# Substitutions in a nanobody directed at endoribonuclease L-PSP

A methionine on a helical face of endoribonuclease L-PSP from Pseudomonadota marks this binding site, forming part of a nonpolar patch bordered by lysines and glutamates. The binder is a nanobody of 119 residues. Every structure and every effect on binding described here is predicted by computation rather than measured.

Target sequence: MRVEFNMVTGAPKRIAPYSHSVLCGDFLMVTGQMPIDPTTNEWVRGSIENQTMVVMENIKNILMYSQMSIRNIVQCRVFLSSMELYDKFNVVYEKIFVDGDLPARTCIAVSGLAGDADVEIDVIACRRTD

Starting nanobody sequence: QVQLVESGGGLVQAGGTLKLSCAASGSTLDILEMAWYRQAPGKQRELVASILLNFLTSYADSVKGRFTISKDNAENTLYLRMNSLKPEDTAVYYCKANRVLDGKEYDYWGQGTQVTVSS

Predicted structure:
Amino acid sequence: MRVEFNMVTGAPKRIAPYSHSVLCGDFLMVTGQMPIDPTTNEWVRGSIENQTMVVMENIKNILMYSQMSIRNIVQCRVFLSSMELYDKFNVVYEKIFVDGDLPARTCIAVSGLAGDADVEIDVIACRRTD
Amino acid sequence: QVQLVESGGGLVQAGGTLKLSCAASGSTLDILEMAWYRQAPGKQRELVASILLNFLTSYADSVKGRFTISKDNAENTLYLRMNSLKPEDTAVYYCKANRVLDGKEYDYWGQGTQVTVSS
């Protein structure tokens, strides 16, 4: 079984000891993405909707490095700064997956996120034969 | 408040190419999705193509392989490149933006640009 540890050009600079993604056979594990603009490496502040858009774009770019897309995501873990953001987050989240199968999901609030972000998301993606 | 201004419509012969533009201005943060719709005389407005999160594209079956939606994020401009145009593509083309803020959706529409495809 092939294992690849990837650092992806165009993803946010590493700020801690992790790979951007790890490919293990048909599965790609993507490190928790934060609302960081990958061109400036600055934290994106503001609404949960805008932060989620940045996070998902970062995830998409890392998936593309391994020839995958949002449609390959089979699991999402969502970490919010507060459950008060849950319903607002879900509006954006649902639109991301509206045309396909919904991934397995955990969505919880945590006591703190890196950079005082309001959202962090990691995913597992899987190669699809159909 | 978001304002959308379409351009690039016109008269073109069947088989031809056009590129539509839609410039977005105003409160463009939190625009989650942009799309092109069209309305032919006597018909309902229909979705042609959309782009979600600046990268997730979708197309109506009638235009797949012929039309390409894209967005220039630096210029806040949405494009529709239309190849292999057919008379049935004749319609007014409208730009739409969907903004989501505080869990509420807001839709904004442009004035439309006419596309006429002659045989």

Numbering is sequential along each chain rather than by an antibody scheme. At the start, the binder's CDR1 and CDR2 loops lay leucines and a phenylalanine on and around the target's Met53, while CDR3 reaches the target's Glu49, Lys88, Val91 and Lys95. Each mutant is built from and compared with the baseline, the best design up to that point.

## 1. D30E

In the model, D30E makes the binder stickier toward the target. The binder's Asp30, in CDR1, hydrogen-bonds to Ser47 in a target loop, and glutamate keeps that bond with a side chain one methylene longer. The binder's Glu33 gains a salt bridge to the target's Lys95, while its Phe55 and Leu56 lose some packing. The extra reach may let CDR1 settle more comfortably. D30E enters the baseline.

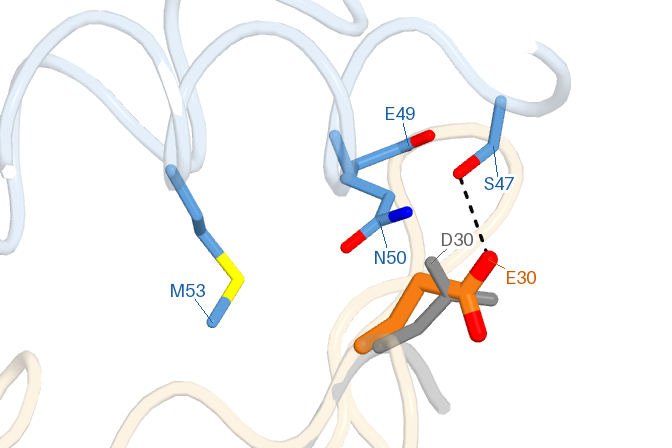
D30E near the target's Ser47, Glu49, Asn50 and Met53, with the old side chain gray, the new one orange and target residues blue. Dashes in these pictures mark polar contacts in a single prediction; the discussion ignores those that don't recur across predictions.

## 2. L53W+N54T

Once L53W+N54T is in the sequence, predicted affinity is higher. In CDR2, Leu53 packs against the target's Met53 and Ile96; tryptophan keeps Met53 but trades Ile96 for packing and a hydrogen bond with Glu57. The binder's Asn54 only grazes Glu57, whereas threonine hydrogen-bonds to it, and the binder's Glu30 loses its bond to the target's Ser47. The new bonds to the Glu57 region may explain the gain, but this mutant cannot apportion it. Both substitutions are carried forward.

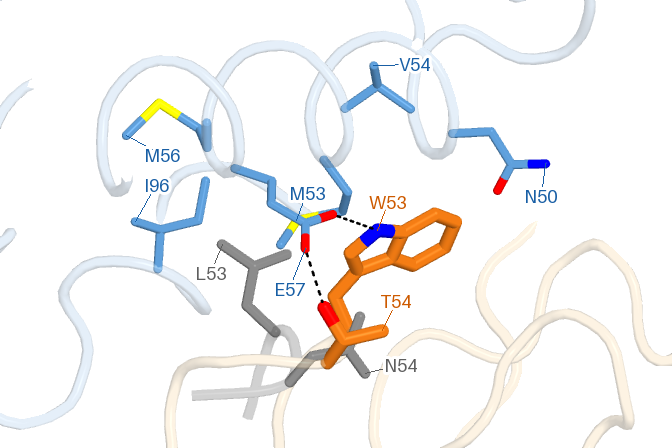
L53W+N54T beside the target's Met53, Glu57 and Ile96.

## 3. E30L+L56F

With E30L+L56F, the binder's computed affinity falls sharply. In the baseline, Glu30 of CDR1 lightly brushes the target's Asn50, and Leu56 of CDR2 rests on the target's Ile70 and Ile96. The mutant has no reliable placement, so its contacts are unknown. Leucine cannot hydrogen-bond through its side chain and phenylalanine may crowd the isoleucines, but neither is isolated as the cause. The baseline stands.

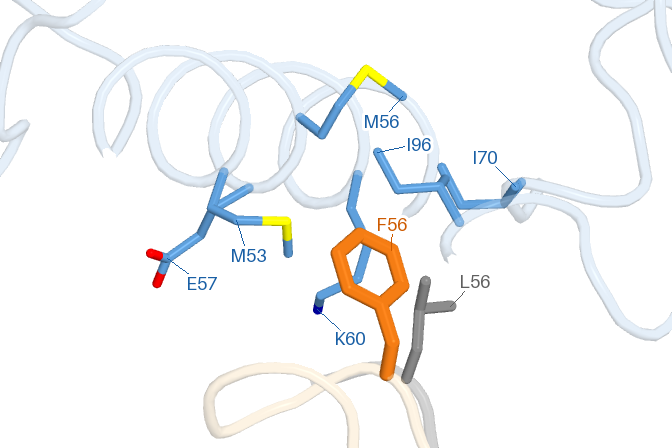
L56F among the target's Met56, Lys60, Ile70 and Ile96.

## 4. G103L

According to the prediction, the G103L mutant binds far worse than the baseline. Gly103, in CDR3, makes a backbone hydrogen bond to the target's Glu49. Leucine lacks that bond and lies against the target's Asp87 and Lys88, while the binder's Val100 loses its packing on Glu49. A bulky side chain probably displaces the loop, and charged neighbors offer it little in return. Glycine stays.

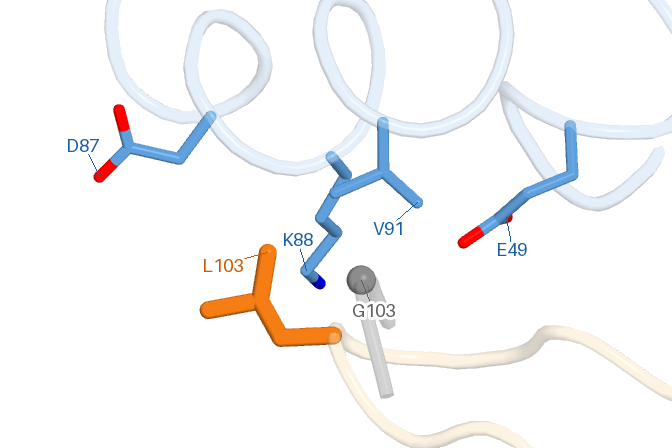
G103L near the target's Glu49, Asp87, Lys88 and Val91.

## 5. W53L

Set against the baseline, the W53L mutant shows superior modelled binding. Restoring leucine gives up tryptophan's contacts with the target's Glu57 and recovers Ile96 alongside Met53. The binder's Glu30 again bonds to the target's Ser47 and now packs against Ser47 and Asn50, although CDR2 loses some methionine packing. The smaller side chain seems to suit this nonpolar patch better.

Leu53 is adopted. The baseline now differs from the first mutant only by N54T, which points to threonine as the source of the gain in mutant 2.

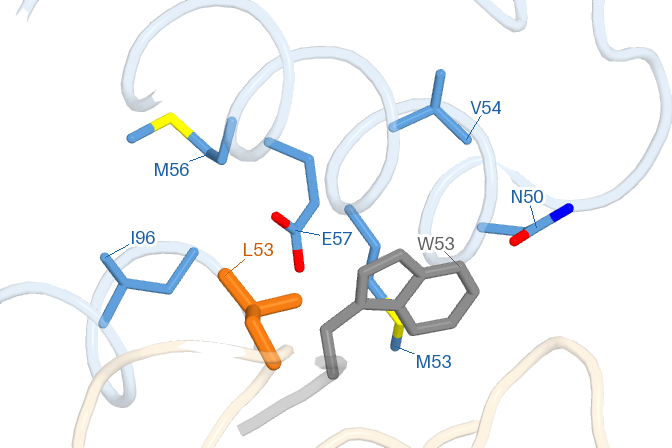
W53L beside the target's Met53, Glu57 and Ile96.

## 6. L53D+G103P

If tested, L53D+G103P is expected to come out far behind the baseline. It replaces the leucine lying on the target's Met53 and Ile96 and the glycine whose backbone bonds to Glu49, and no dependable complex emerges. Aspartate would bring charge to a nonpolar patch, and proline has no backbone NH to donate. Either could be responsible, and neither is kept.

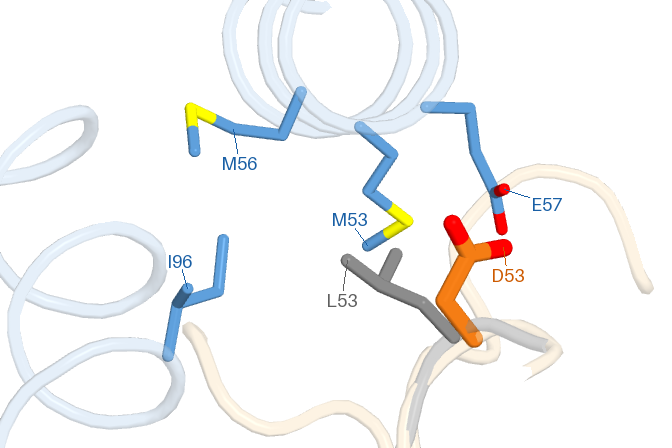
L53D, laid onto the earlier design's pose, with the target's Met53, Met56, Glu57 and Ile96.

## 7. N98D

N98D leaves the modelled binder about as sticky toward the target as before. Asn98, in CDR3, is only in slight contact with the target's Lys95, and aspartate makes no persistent contact despite its complementary charge. The binder's Glu105 gains packing on Lys95, while its Glu33 loses the salt bridge there. These shifts may roughly cancel. The baseline is unchanged.

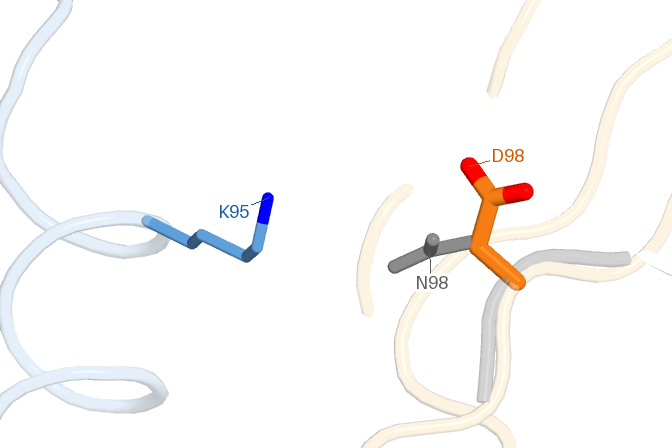
N98D and the target's Lys95.

## 8. F55V

Once F55V is introduced, expected affinity is much lower. The ring of the binder's Phe55, in CDR2, packs against the target's Glu57, Lys60 and Ile70, and with valine the binder cannot be placed with confidence. Valine is nonpolar but probably too short to span the isoleucine and the aliphatic stems of the charged residues. Phenylalanine is retained.

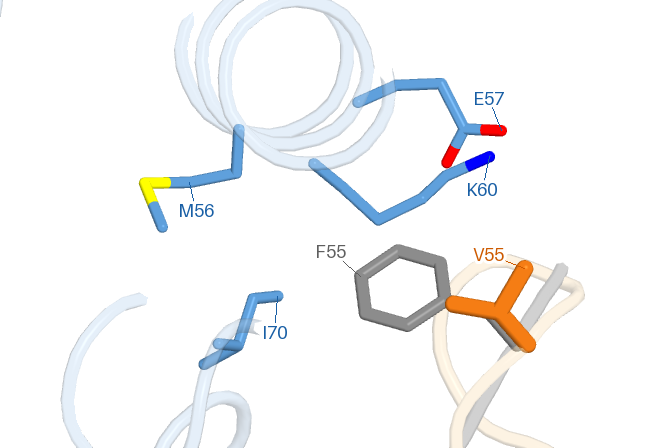
F55V near the target's Met56, Glu57, Lys60 and Ile70.

## 9. F55G

With F55G, predicted affinity drops steeply. Glycine removes the whole side chain that covers the target's Glu57, Lys60 and Ile70, and again no trustworthy arrangement is found. Added loop flexibility may contribute, but the similar result with valine suggests that the missing ring is the shared cause. The baseline stands.

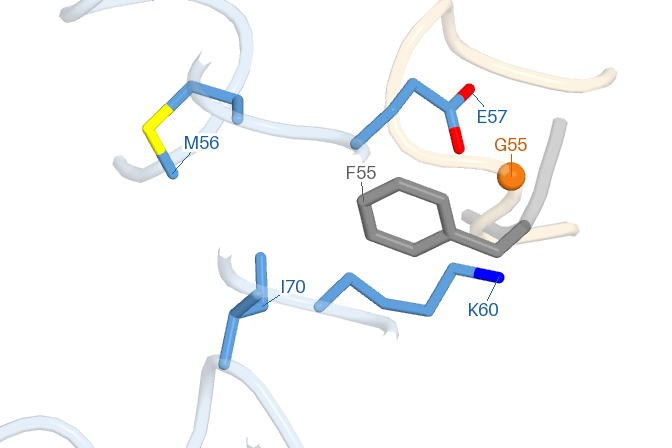
F55G, laid onto the earlier design's pose, with the target's Met56, Glu57, Lys60 and Ile70.

## 10. L29F+I31P

The prediction has the L29F+I31P mutant binding much worse than the baseline. Both positions are in CDR1, where Leu29 skims the target's Asn50 and Met53, and Ile31 skims Met53. The mutant's placement is uncertain, and such light contacts do not explain so large a loss. A bigger ring or a proline may distort the loop that presents the binder's Glu30 and Leu32. Both substitutions are dropped.

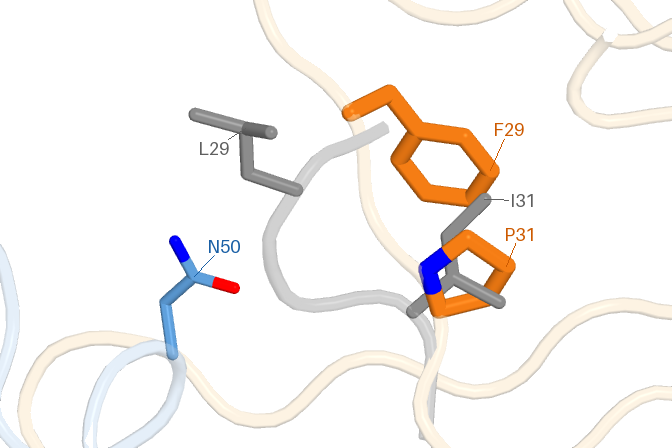
L29F+I31P, laid onto the earlier design's pose, near the target's Asn50.

## 11. L52I+N98D

Compared with the baseline, L52I+N98D gives superior computed binding. Leu52, in CDR2, packs on the target's Lys95 and Ile96, whereas isoleucine touches only Lys95. Asp98 now forms a salt bridge with that lysine, which Asn98 merely grazed, and the binder's Glu33 adds packing against it.

N98D alone makes little difference on this same baseline, so the gain appears to need L52I, either in itself or in combination. The β-branched isoleucine may help position the lysine for the aspartate. Both substitutions enter the baseline.

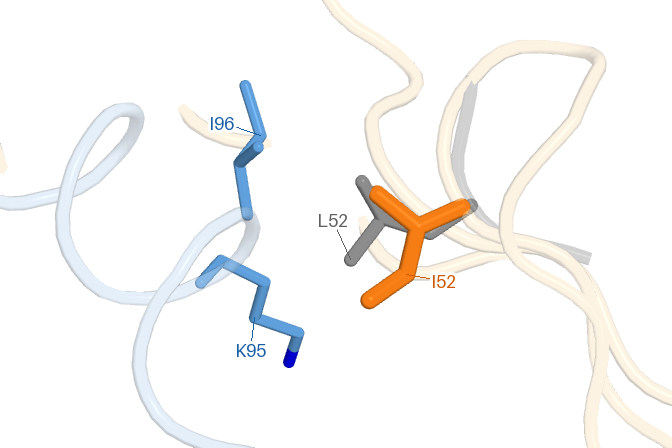
L52I beside the target's Lys95 and Ile96.

## 12. L29D+L56Y

L29D+L56Y should, by the prediction, finish well behind the baseline. Aspartate turns the binder's light contact at position 29 into packing on the target's Asn50, and tyrosine at 56 meets the target's Arg71 instead of Ile96. The binder's Glu33 and Ile52 both lose hold of Lys95, including the Glu33 salt bridge. New packing by the binder's Leu53 and Glu105 apparently does not compensate. The responsible substitution is unresolved, and neither is kept.

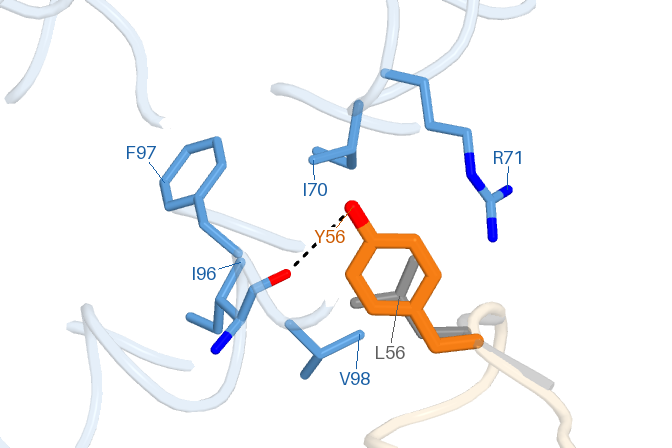
L56Y near the target's Ile70, Arg71 and Ile96.

## 13. T54N+G103S

In the model, T54N+G103S makes the binder far less sticky toward the target. Thr54 packs on the target's Glu57 and bonds to it through both backbone and side chain, while Gly103 bonds to the target's Glu49. No reliable pose is obtained for the mutant. Altering both glutamate anchors together may leave the binder poorly held. The baseline stands.

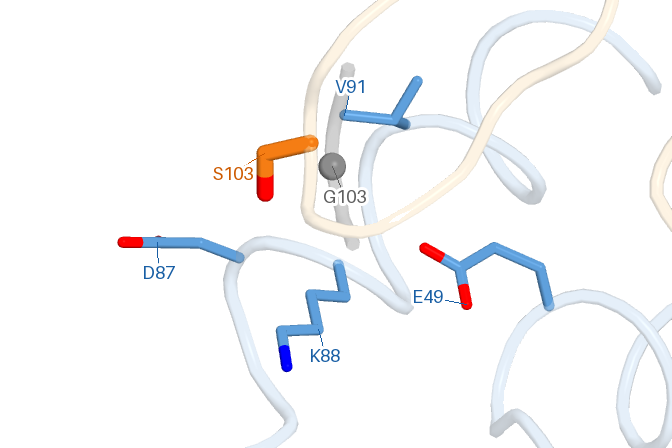
G103S near the target's Glu49, Asp87, Lys88 and Val91.

## 14. L32Y+F55N

Once L32Y+F55N is present, predicted affinity is far lower. Leu32, in CDR1, sits against the target's Met53, Val92 and Lys95, and Phe55 covers Glu57, Lys60 and Ile70. The mutant's position on the target cannot be determined. Tyrosine may be too large for its niche, but losing the ring at 55 could suffice, as in mutants 8 and 9. Neither substitution is retained.

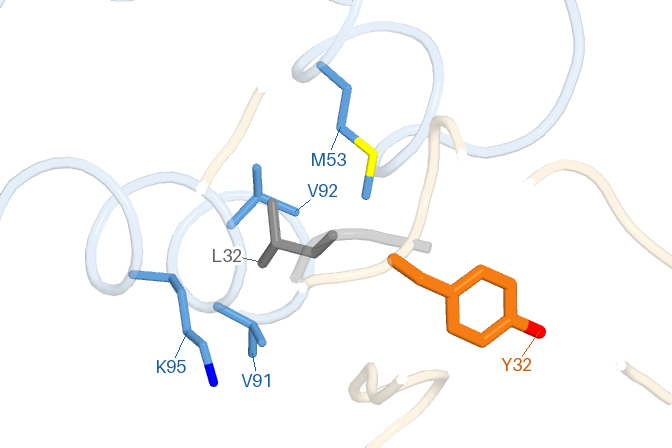
L32Y, laid onto the earlier design's pose, with the target's Met53, Val91, Val92 and Lys95.

## 15. G103S

With G103S alone, computed affinity falls. The backbone bond to the target's Glu49 gives way to faint contacts with Glu49, Asp87, Lys88 and Val91. The binder's Asp102 gains packing on Lys88 but comes close to the like charge of Glu49, suggesting that even a small side chain shifts the loop. The loss is milder than in mutant 13, consistent with an added cost of T54N there. Glycine stays.

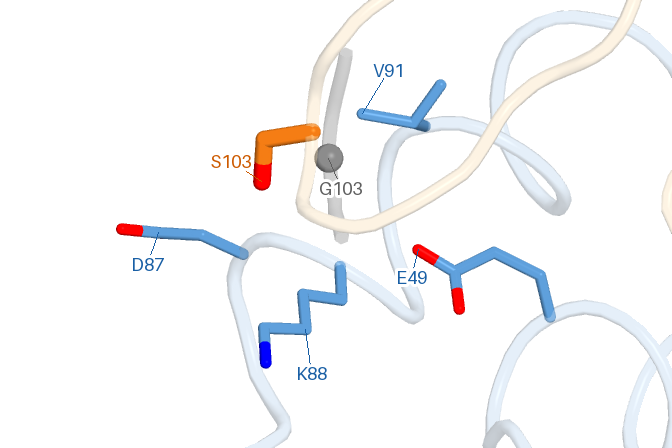
G103S with the target's Glu49, Asp87, Lys88 and Val91.

## 16. E30N+G103S

The E30N+G103S mutant is predicted to bind worse than the baseline. Asn30 keeps the hydrogen bond to the target's Ser47 but lacks glutamate's packing on Ser47 and Asn50, and the binder's Asp98 loses its salt bridge to Lys95. Ser103 retains the backbone bond to the target's Glu49 here, so loss of that bond cannot be the whole problem with serine. The binder's Asp102 again approaches Glu49, making repulsion a plausible shared cause. G103S alone gives a similar outcome, so the effect of E30N is unclear. Neither is kept.

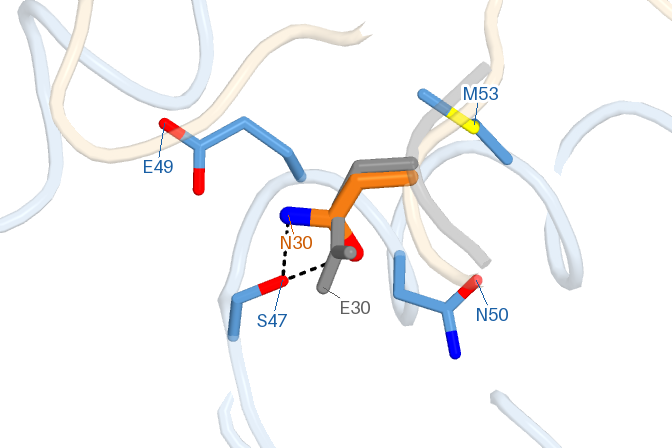
E30N near the target's Ser47, Glu49, Asn50 and Met53.

## Final design and requirements of the site

The best design is mutant 11, which carries D30E+L52I+N54T+N98D relative to the start. Its predicted binding is far better than that of the starting nanobody, and its interface is modelled with confidence.

Final sequence: QVQLVESGGGLVQAGGTLKLSCAASGSTLEILEMAWYRQAPGKQRELVASIILTFLTSYADSVKGRFTISKDNAENTLYLRMNSLKPEDTAVYYCKADRVLDGKEYDYWGQGTQVTVSS

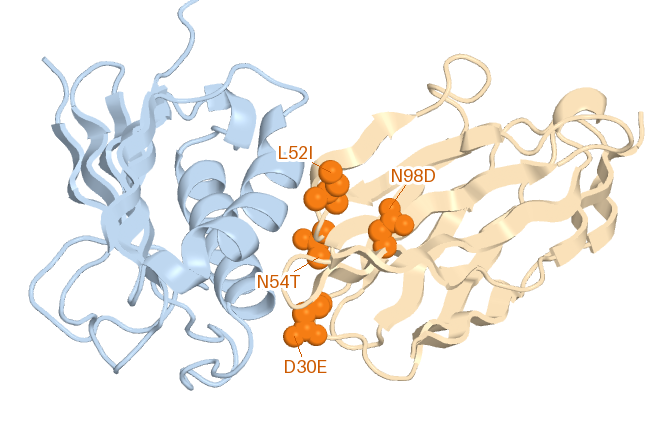
The final complex, with the target pale blue, the binder pale orange and side chains that differ from the start as orange spheres.

The predictions favor a nonpolar center of well-matched size. The binder's Leu32 and Leu53 flank the target's Met53, Leu56 rests on Ile96, and Phe55 spreads a large ring over Glu57, Lys60 and Ile70. Around this center they favor precise polar contacts: glutamate at binder position 30 for the target's Ser47, threonine at 54 for Glu57, and Glu33 and Asp98, together with Ile52, for Lys95. In CDR3, Val100 packs on the target's Glu49 and Val91, Asp102 pairs with Lys88, and glycine at 103 appears to let the backbone meet Glu49 without strain or repulsion.

The predictions disfavor small residues at binder position 55 and added side chains at 103, and they prefer leucine to tryptophan at 53. Aromatics at 29, 32 or 56, aspartate at 29 or 53, leucine at 30 and proline at 31 or 103 also warrant caution, although each appears only within a pair of substitutions.